The target is a DUF982 domain-containing protein from Phyllobacteriaceae.

Target sequence: MTAKAFSRPIFVKDEDQTIREIACITDALEFLTKWPENRRGPIHNTAVRACQAAREGRLTVDGARNAFAGFARSVRIREAGPVSVEPWMITPKRGRMPI

Starting antibody Fv, numbered sequentially along each chain: VH: QVQLPESGPRLVKPSETLSLTCSVSGESISSGNTYWTWIRQHPGKGLEWIGNIYTSGSTNYSPSLKTRLTISIDTSKNQFYLRLNSATAADTAVYYCARSYYFDDDDPIDIIGMDVWGQGTTVTVSS VL: DIVMTQSPLSLPVTPGEPASISCRSSQSLLNIQGLDLLDWYLQKPGQSPQLLIYLAKLRDSGVPDRFSGSGSGTYFTLKISRVEAEDVGVYYCMQSIQSPYTFGQGTKVEIK

Folding the sequences together gives this model.
């Protein structure tokens, strides 16, 4: 059984504010299957169809990844990944010193 | 169910402006990740893309019609419009409006699937 | 402009038999993310066009599974595994990778 791994993972925020890593077709389909039925639209359905097609070898894995990424952005759950801190955000300044 | 009835004058005189309205019912024209398209079909011929418009007002036009063509949107009326100036007999066709979806990610993809079409309206350009 | 060429332009079919329509584009329809921006539409007699297949391979809602799309890049195929009487009409491919979006000439499918 082939893992069908994405070239890069996609990070999403779950309803409980947990960040999920979606790294392969299986991860994407598990997430999409749990999405509430009353909030499934054409973008959700396209991501499912694309992931299923890729699992069957009819579509590229990165094509399915892109469809899932589009779904995640369209429902506003896509995250940049683990927390990214810019150097200026962690360097204290006199006027913004918390202590 | 989403419906896209087209309306407007069915007879247009040469040199006048062809004006059509597509009324969107069953969803907001401002729905995320949608854009709105005009297609036409000349008598006995195939389909020709005219242009499309996003909710933002941004447009794409067929180069062959670009100098005469305006597509606009009115979100408060849930409608979008076709204006084709200086009409000629060559503009006689059935005109369709249609809905498409696109993915909005960091690498924009135009996912073109005109999954809902209007019933079509015939416009004749004649003296 | 991307030229879309369909073959055949006329396709008489017998109900129950398979049918195949090809579509060739003058440029690749594969986007950088690996999706082909190619649609298939059916216009039944006296009706508006309806979407069958998008992204070259995905069936729209309500489209029977006897319809399938395949191909990538510049050559695409629509197949009907078992033609039914309701499948008559004109089939169009359309590309949306580059403006102006362009259709093939159409393939008229008729029962014969």

All structures and outcomes here come from comparing computed models, and none has been measured.

Problem: Light Y54 rests against target T46 and hydrogen-bonds to T46 and R49, while light S61 also bonds to R49. Would light Y54R/S61M hurt the starting design's grip on the target?

Solution: Yes, predicted binding weakens sharply. The binder shifts, light R54 keeps the T46 contacts, and light M61 settles against target G41, P42 and N45. Both bonds to target R49 are gone, and putting a positive charge near that arginine may add to the cost.

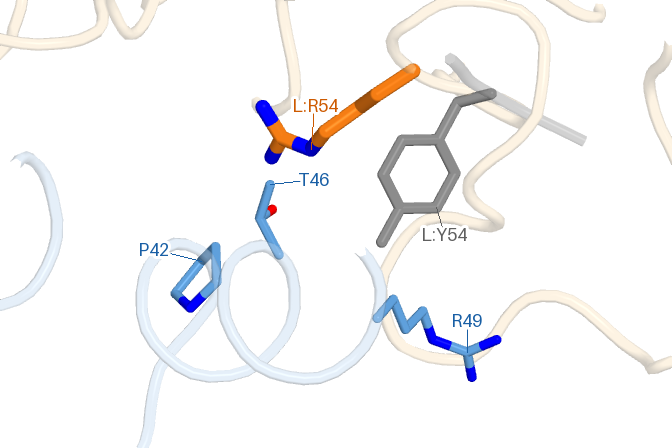
Light Y54R beside target P42, T46 and R49, with the old side chain gray, the new one orange and target residues blue. Only one of the repeated predictions is pictured each time, with dashes for its possible hydrogen bonds; some don't hold up in repeat predictions, and the text doesn't count them.

Problem: Heavy Y101, in CDR-H3, lies against target P42 and I43. Would heavy Y101M with light Y54T bind more weakly or more strongly than the current lead, still the starting design?

Solution: Much more weakly, the prediction says. The model cannot place this binder reliably. Two aromatic rings leave the interface together, so either loss could be responsible.

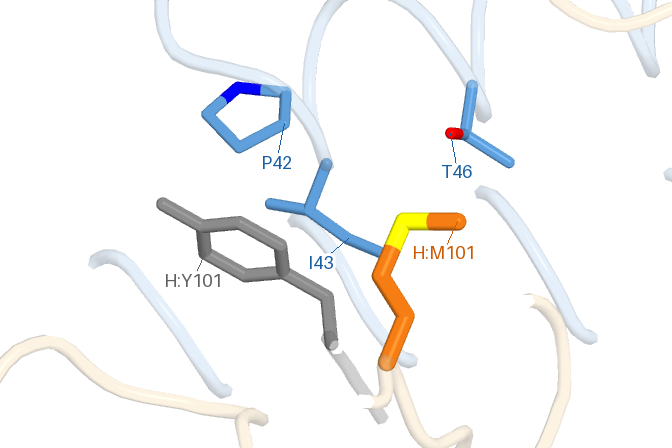
Heavy Y101M beside target P42, I43 and T46.

Problem: Heavy D105 grazes target N66, A69, G70, R73 and R78, and light L55 brushes target T46. Does heavy D105Q with light L55R improve or worsen binding?

Solution: It worsens predicted binding greatly, leaving no dependable binding position. Such faint contacts explain little, though a more positive binder may suit this arginine-rich surface poorly.

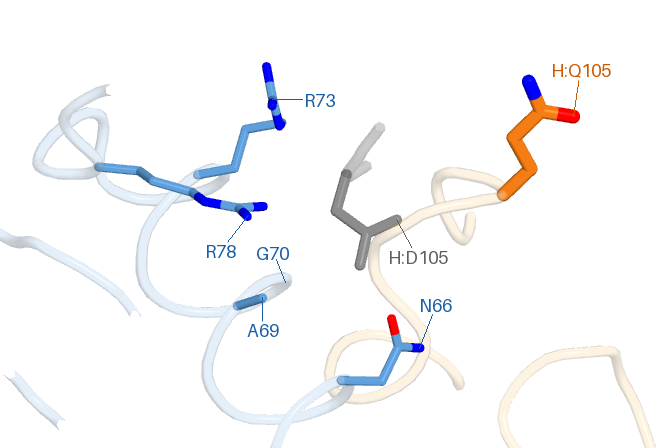
Heavy D105Q, laid onto the earlier design's pose, beside target N66, A69, G70, R73 and R78.

Problem: Light K57, in CDR-L2, leans on target R58 and hydrogen-bonds to its backbone. Heavy Y101 covers target P42 and I43. Does heavy Y101A with light K57R do anything to binding?

Solution: Yes, modelled binding falls steeply and the placement becomes uncertain. Alanine is probably too small to cover the nonpolar patch, but the bulkier arginine may share the blame.

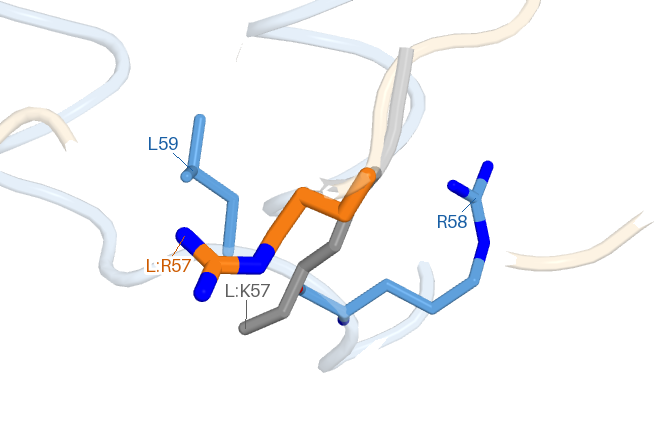
Light K57R beside target R58 and L59.

Problem: Heavy S56, in CDR-H2, has no lasting target contact, and heavy D105 only skims the target around G70 and R73. Would heavy S56N/D105T hurt the grip?

Solution: No, it is predicted to improve it, and this design becomes the current lead. Heavy N56 still has no stable contact, and heavy T105 just grazes target G70 and R73. The contacts do not explain the gain.

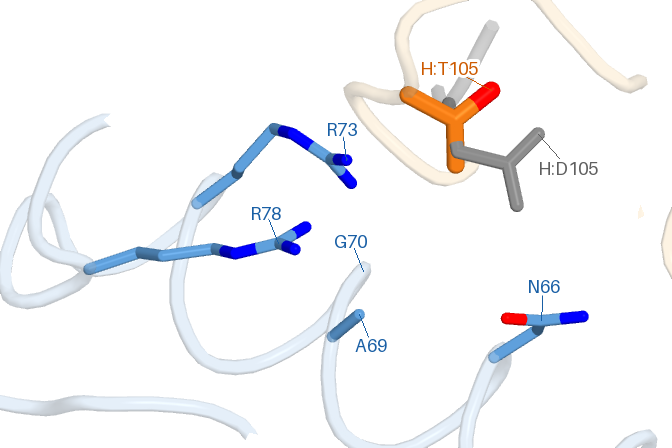
Heavy D105T beside target N66, A69, G70, R73 and R78.

Problem: Light L35, in CDR-L1, sits against target L59 and G63, and light Y54 bonds to target T46 and R49. Would light L35Y/Y54F bind more weakly or more strongly than the current lead?

Solution: Far more weakly, by the model's estimate, with no trustworthy arrangement of the complex. Phenylalanine lacks the hydroxyl that tyrosine uses for hydrogen bonding, and a large ring at light 35 may crowd the target's helix.

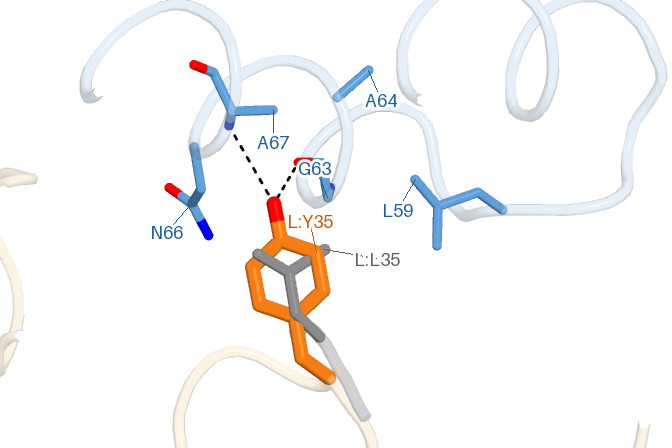
Light L35Y beside target L59, G63, A64, N66 and A67.

Problem: Heavy D106 forms a salt bridge with target R73, and light L55 lightly meets target T46. Does heavy D106E with light L55G improve or worsen binding?

Solution: It worsens it badly in the prediction, and the binder's position is unresolved. Glutamate keeps the charge but changes its reach, while glycine may loosen CDR-L2. The two effects cannot be separated.

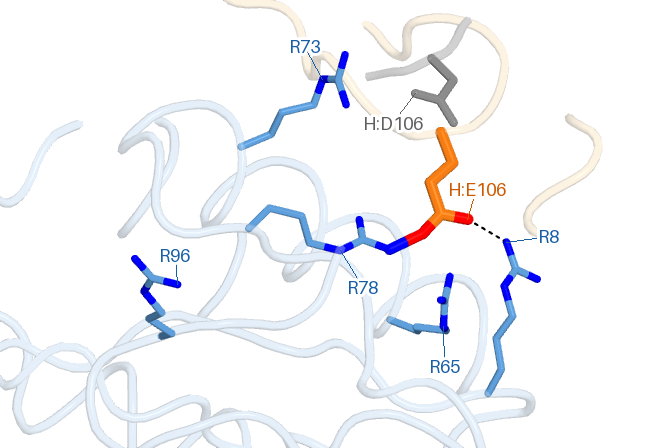
Heavy D106E beside target R8, R65, R73, R78 and R96.

Problem: Light K57 now holds target R58 through both its side chain and its backbone, while light D60 skims target R49. Does light K57M/D60E do anything to binding?

Solution: Yes, expected binding drops heavily, and no reliable complex emerges. Methionine resembles lysine in length but cannot donate its side-chain hydrogen bond. The longer acid at light 60 may also disturb the loop.

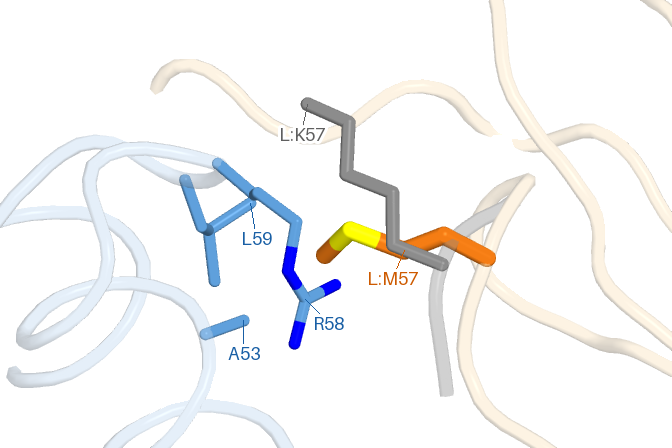
Light K57M beside target A53, R58 and L59.

Problem: Heavy N33, in CDR-H1, brushes target S74, and heavy F103 spreads across target I43, T46, A67 and G70. Would heavy N33E/F103L hurt the grip?

Solution: Yes, predicted binding weakens. In a shifted pose, heavy E33 presses on target S74, while heavy L103 keeps only A67 and G70. Heavy D104 and D106 gain salt bridges to target R73 and R8, respectively, but these apparently do not offset the lost packing or some cost of the glutamate.

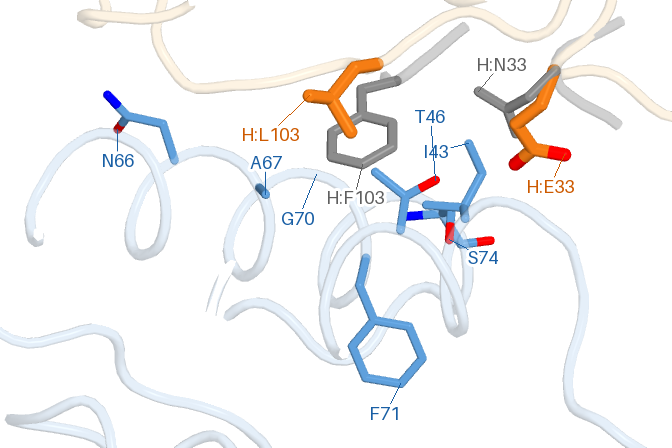
Heavy F103L/N33E beside target I43, T46, N66, A67, G70, F71 and S74.

Problem: Light L58 lies against target R49 and A50, and heavy N33 is at the edge of target S74. Would heavy N33L with light L58E bind more weakly or more strongly than the current lead?

Solution: Much more weakly, most likely, and the model settles on no clear placement. An acid near an arginine looks attractive, but leucine probably covers A50 and the nonpolar stem of R49, where a charge could be costly to bury. The heavy swap may contribute too.

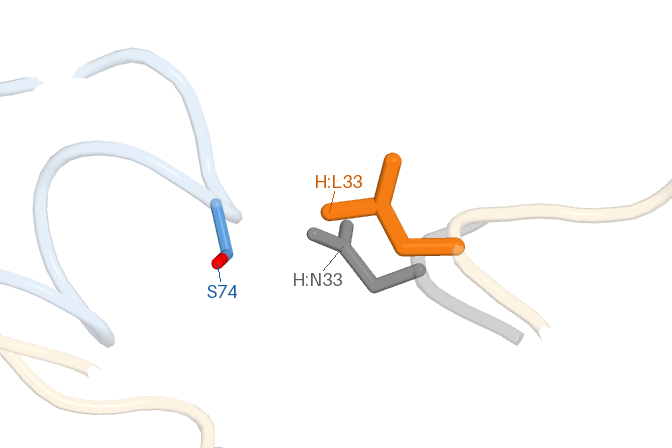
Heavy N33L, laid onto the earlier design's pose, beside target S74.

Problem: Heavy Y54, in CDR-H2, makes no persistent target contact, and heavy I112, in CDR-H3, rests on target I43 and T46. Does heavy Y54F/I112L improve or worsen binding?

Solution: It improves predicted binding, and both swaps join the current lead. Heavy F54 now meets target P98, and heavy L112 keeps the I43 and T46 contacts. A nonpolar ring suits proline and leucine may fit more comfortably, though neither swap is tested alone.

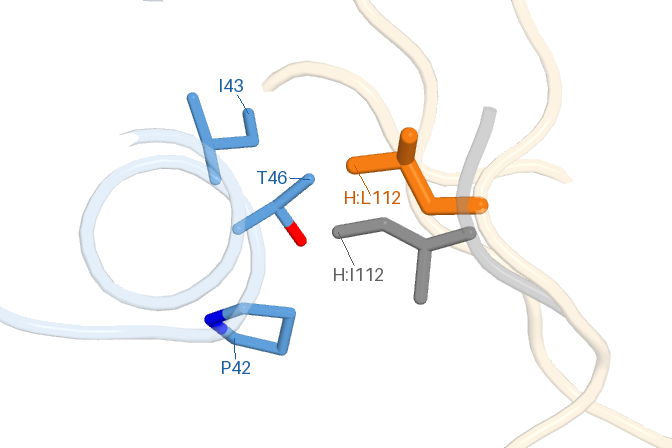
Heavy I112L beside target P42, I43 and T46.

Problem: Heavy I109 grazes target M97, and light K57 bonds to target R58 through side chain and backbone. Does heavy I109R with light K57R do anything to binding?

Solution: Yes, computed binding is far weaker. The binder moves and heavy R109 finds no regular partner. Light R57 touches target R58 and L59 and keeps the side-chain bond, but loses the one from its own backbone. That loss, or extra positive charge in CDR-H3, may be the cause.

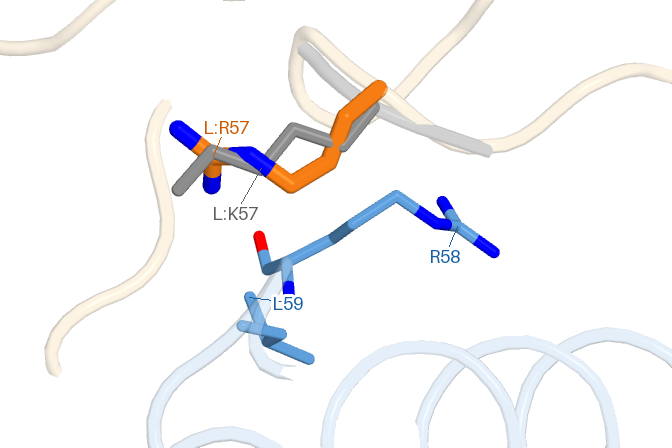
Light K57R beside target R58 and L59.

Problem: Heavy F103 covers target I43, T46, A67 and G70, and heavy D107 lies against target R94. Would heavy F103L/D107Y hurt the grip?

Solution: No, it is expected to improve it, making this the current lead. The pose shifts, leaving heavy L103 on target G70 alone. The backbone of heavy Y107 bonds to target N66, heavy T105 bonds to N66 and rests on A69, and the backbone of light Q33 bonds to target T60.

These gains seem to outweigh the lost bonds to target S74 and the lost salt bridge to R73. Heavy F103L also appeared in a weaker design, so its value probably depends on the surrounding residues.

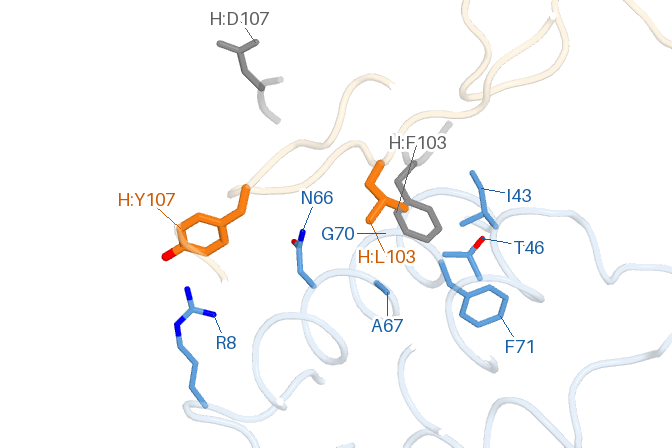
Heavy F103L/D107Y beside target R8, I43, T46, N66, A67, G70 and F71.

Problem: Neither heavy I111 nor light L37 stays in contact with the target. Would heavy I111P with light L37E bind more weakly or more strongly than the current lead?

Solution: More weakly, the model suggests. Neither new residue engages the target, yet the binder shifts. Despite new contacts at target R73 and T46, heavy Y107 loses its bond to N66 and light Q33 lets go of T60 and D62. The swaps probably act indirectly, by reshaping the loops.

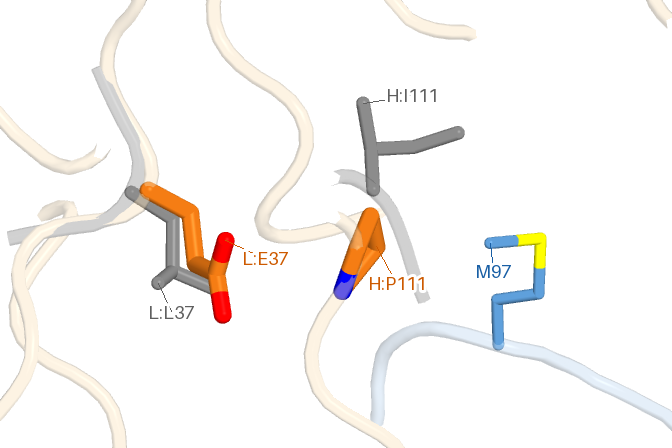
Heavy I111P and light L37E near target M97, with the old binder laid onto the new pose.

Problem: Heavy Y101 sits on target P42 and I43, while heavy P108 has no consistent contact. Does heavy Y101H/P108G improve or worsen binding?

Solution: Neither; the prediction looks neutral, so the current lead stays. Heavy H101 keeps both contacts, suggesting that a smaller ring can serve, and heavy G108 brushes target R94. As the pose shifts, heavy D106 gains salt bridges to target R73 and R78, while heavy T105 and Y107 lose their bonds to N66. The changes may roughly cancel.

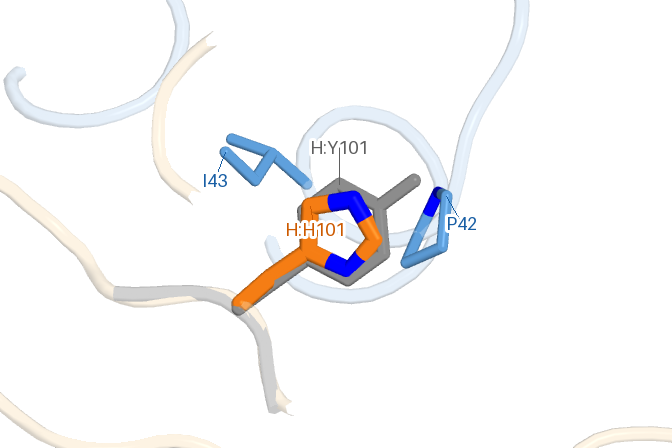
Heavy Y101H beside target P42 and I43, with the old binder laid onto the new pose.

The best design carries heavy Y54F/S56N/F103L/D105T/D107Y/I112L and the original light chain. It has a confidently modelled interface and is predicted to bind far better than the start.

Final sequence: VH: QVQLPESGPRLVKPSETLSLTCSVSGESISSGNTYWTWIRQHPGKGLEWIGNIFTNGSTNYSPSLKTRLTISIDTSKNQFYLRLNSATAADTAVYYCARSYYLDTDYPIDILGMDVWGQGTTVTVSS VL: DIVMTQSPLSLPVTPGEPASISCRSSQSLLNIQGLDLLDWYLQKPGQSPQLLIYLAKLRDSGVPDRFSGSGSGTYFTLKISRVEAEDVGVYYCMQSIQSPYTFGQGTKVEIK

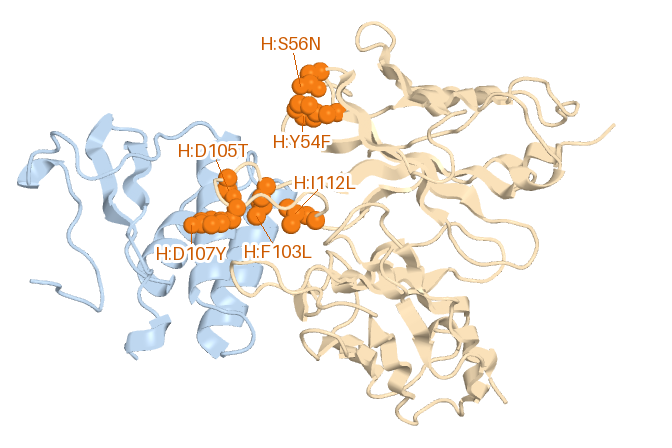
The whole final complex, with the target pale blue, the binder pale orange and the changed side chains as orange spheres.

The predictions favor keeping the light chain's contacts: tyrosine at 54 and serine at 61 to bond with target R49, lysine at 57 for target R58, and leucines at 35 and 58 against target L59 and A50. Light Q33 adds a backbone bond to target T60. Every design with a light swap fares worse, although swaps always come in pairs, so individual blame is uncertain.

On the heavy chain, they favor a ring at 101 over target P42 and I43, nonpolar residues at 54, 103 and 112, and a CDR-H3 shape that lets T105 and the backbone of Y107 bond to target N66. They argue against adding arginines, replacing nonpolar contacts with charges, or trading away packing and hydrogen bonds for salt bridges, which do not by themselves bring stronger predicted binding.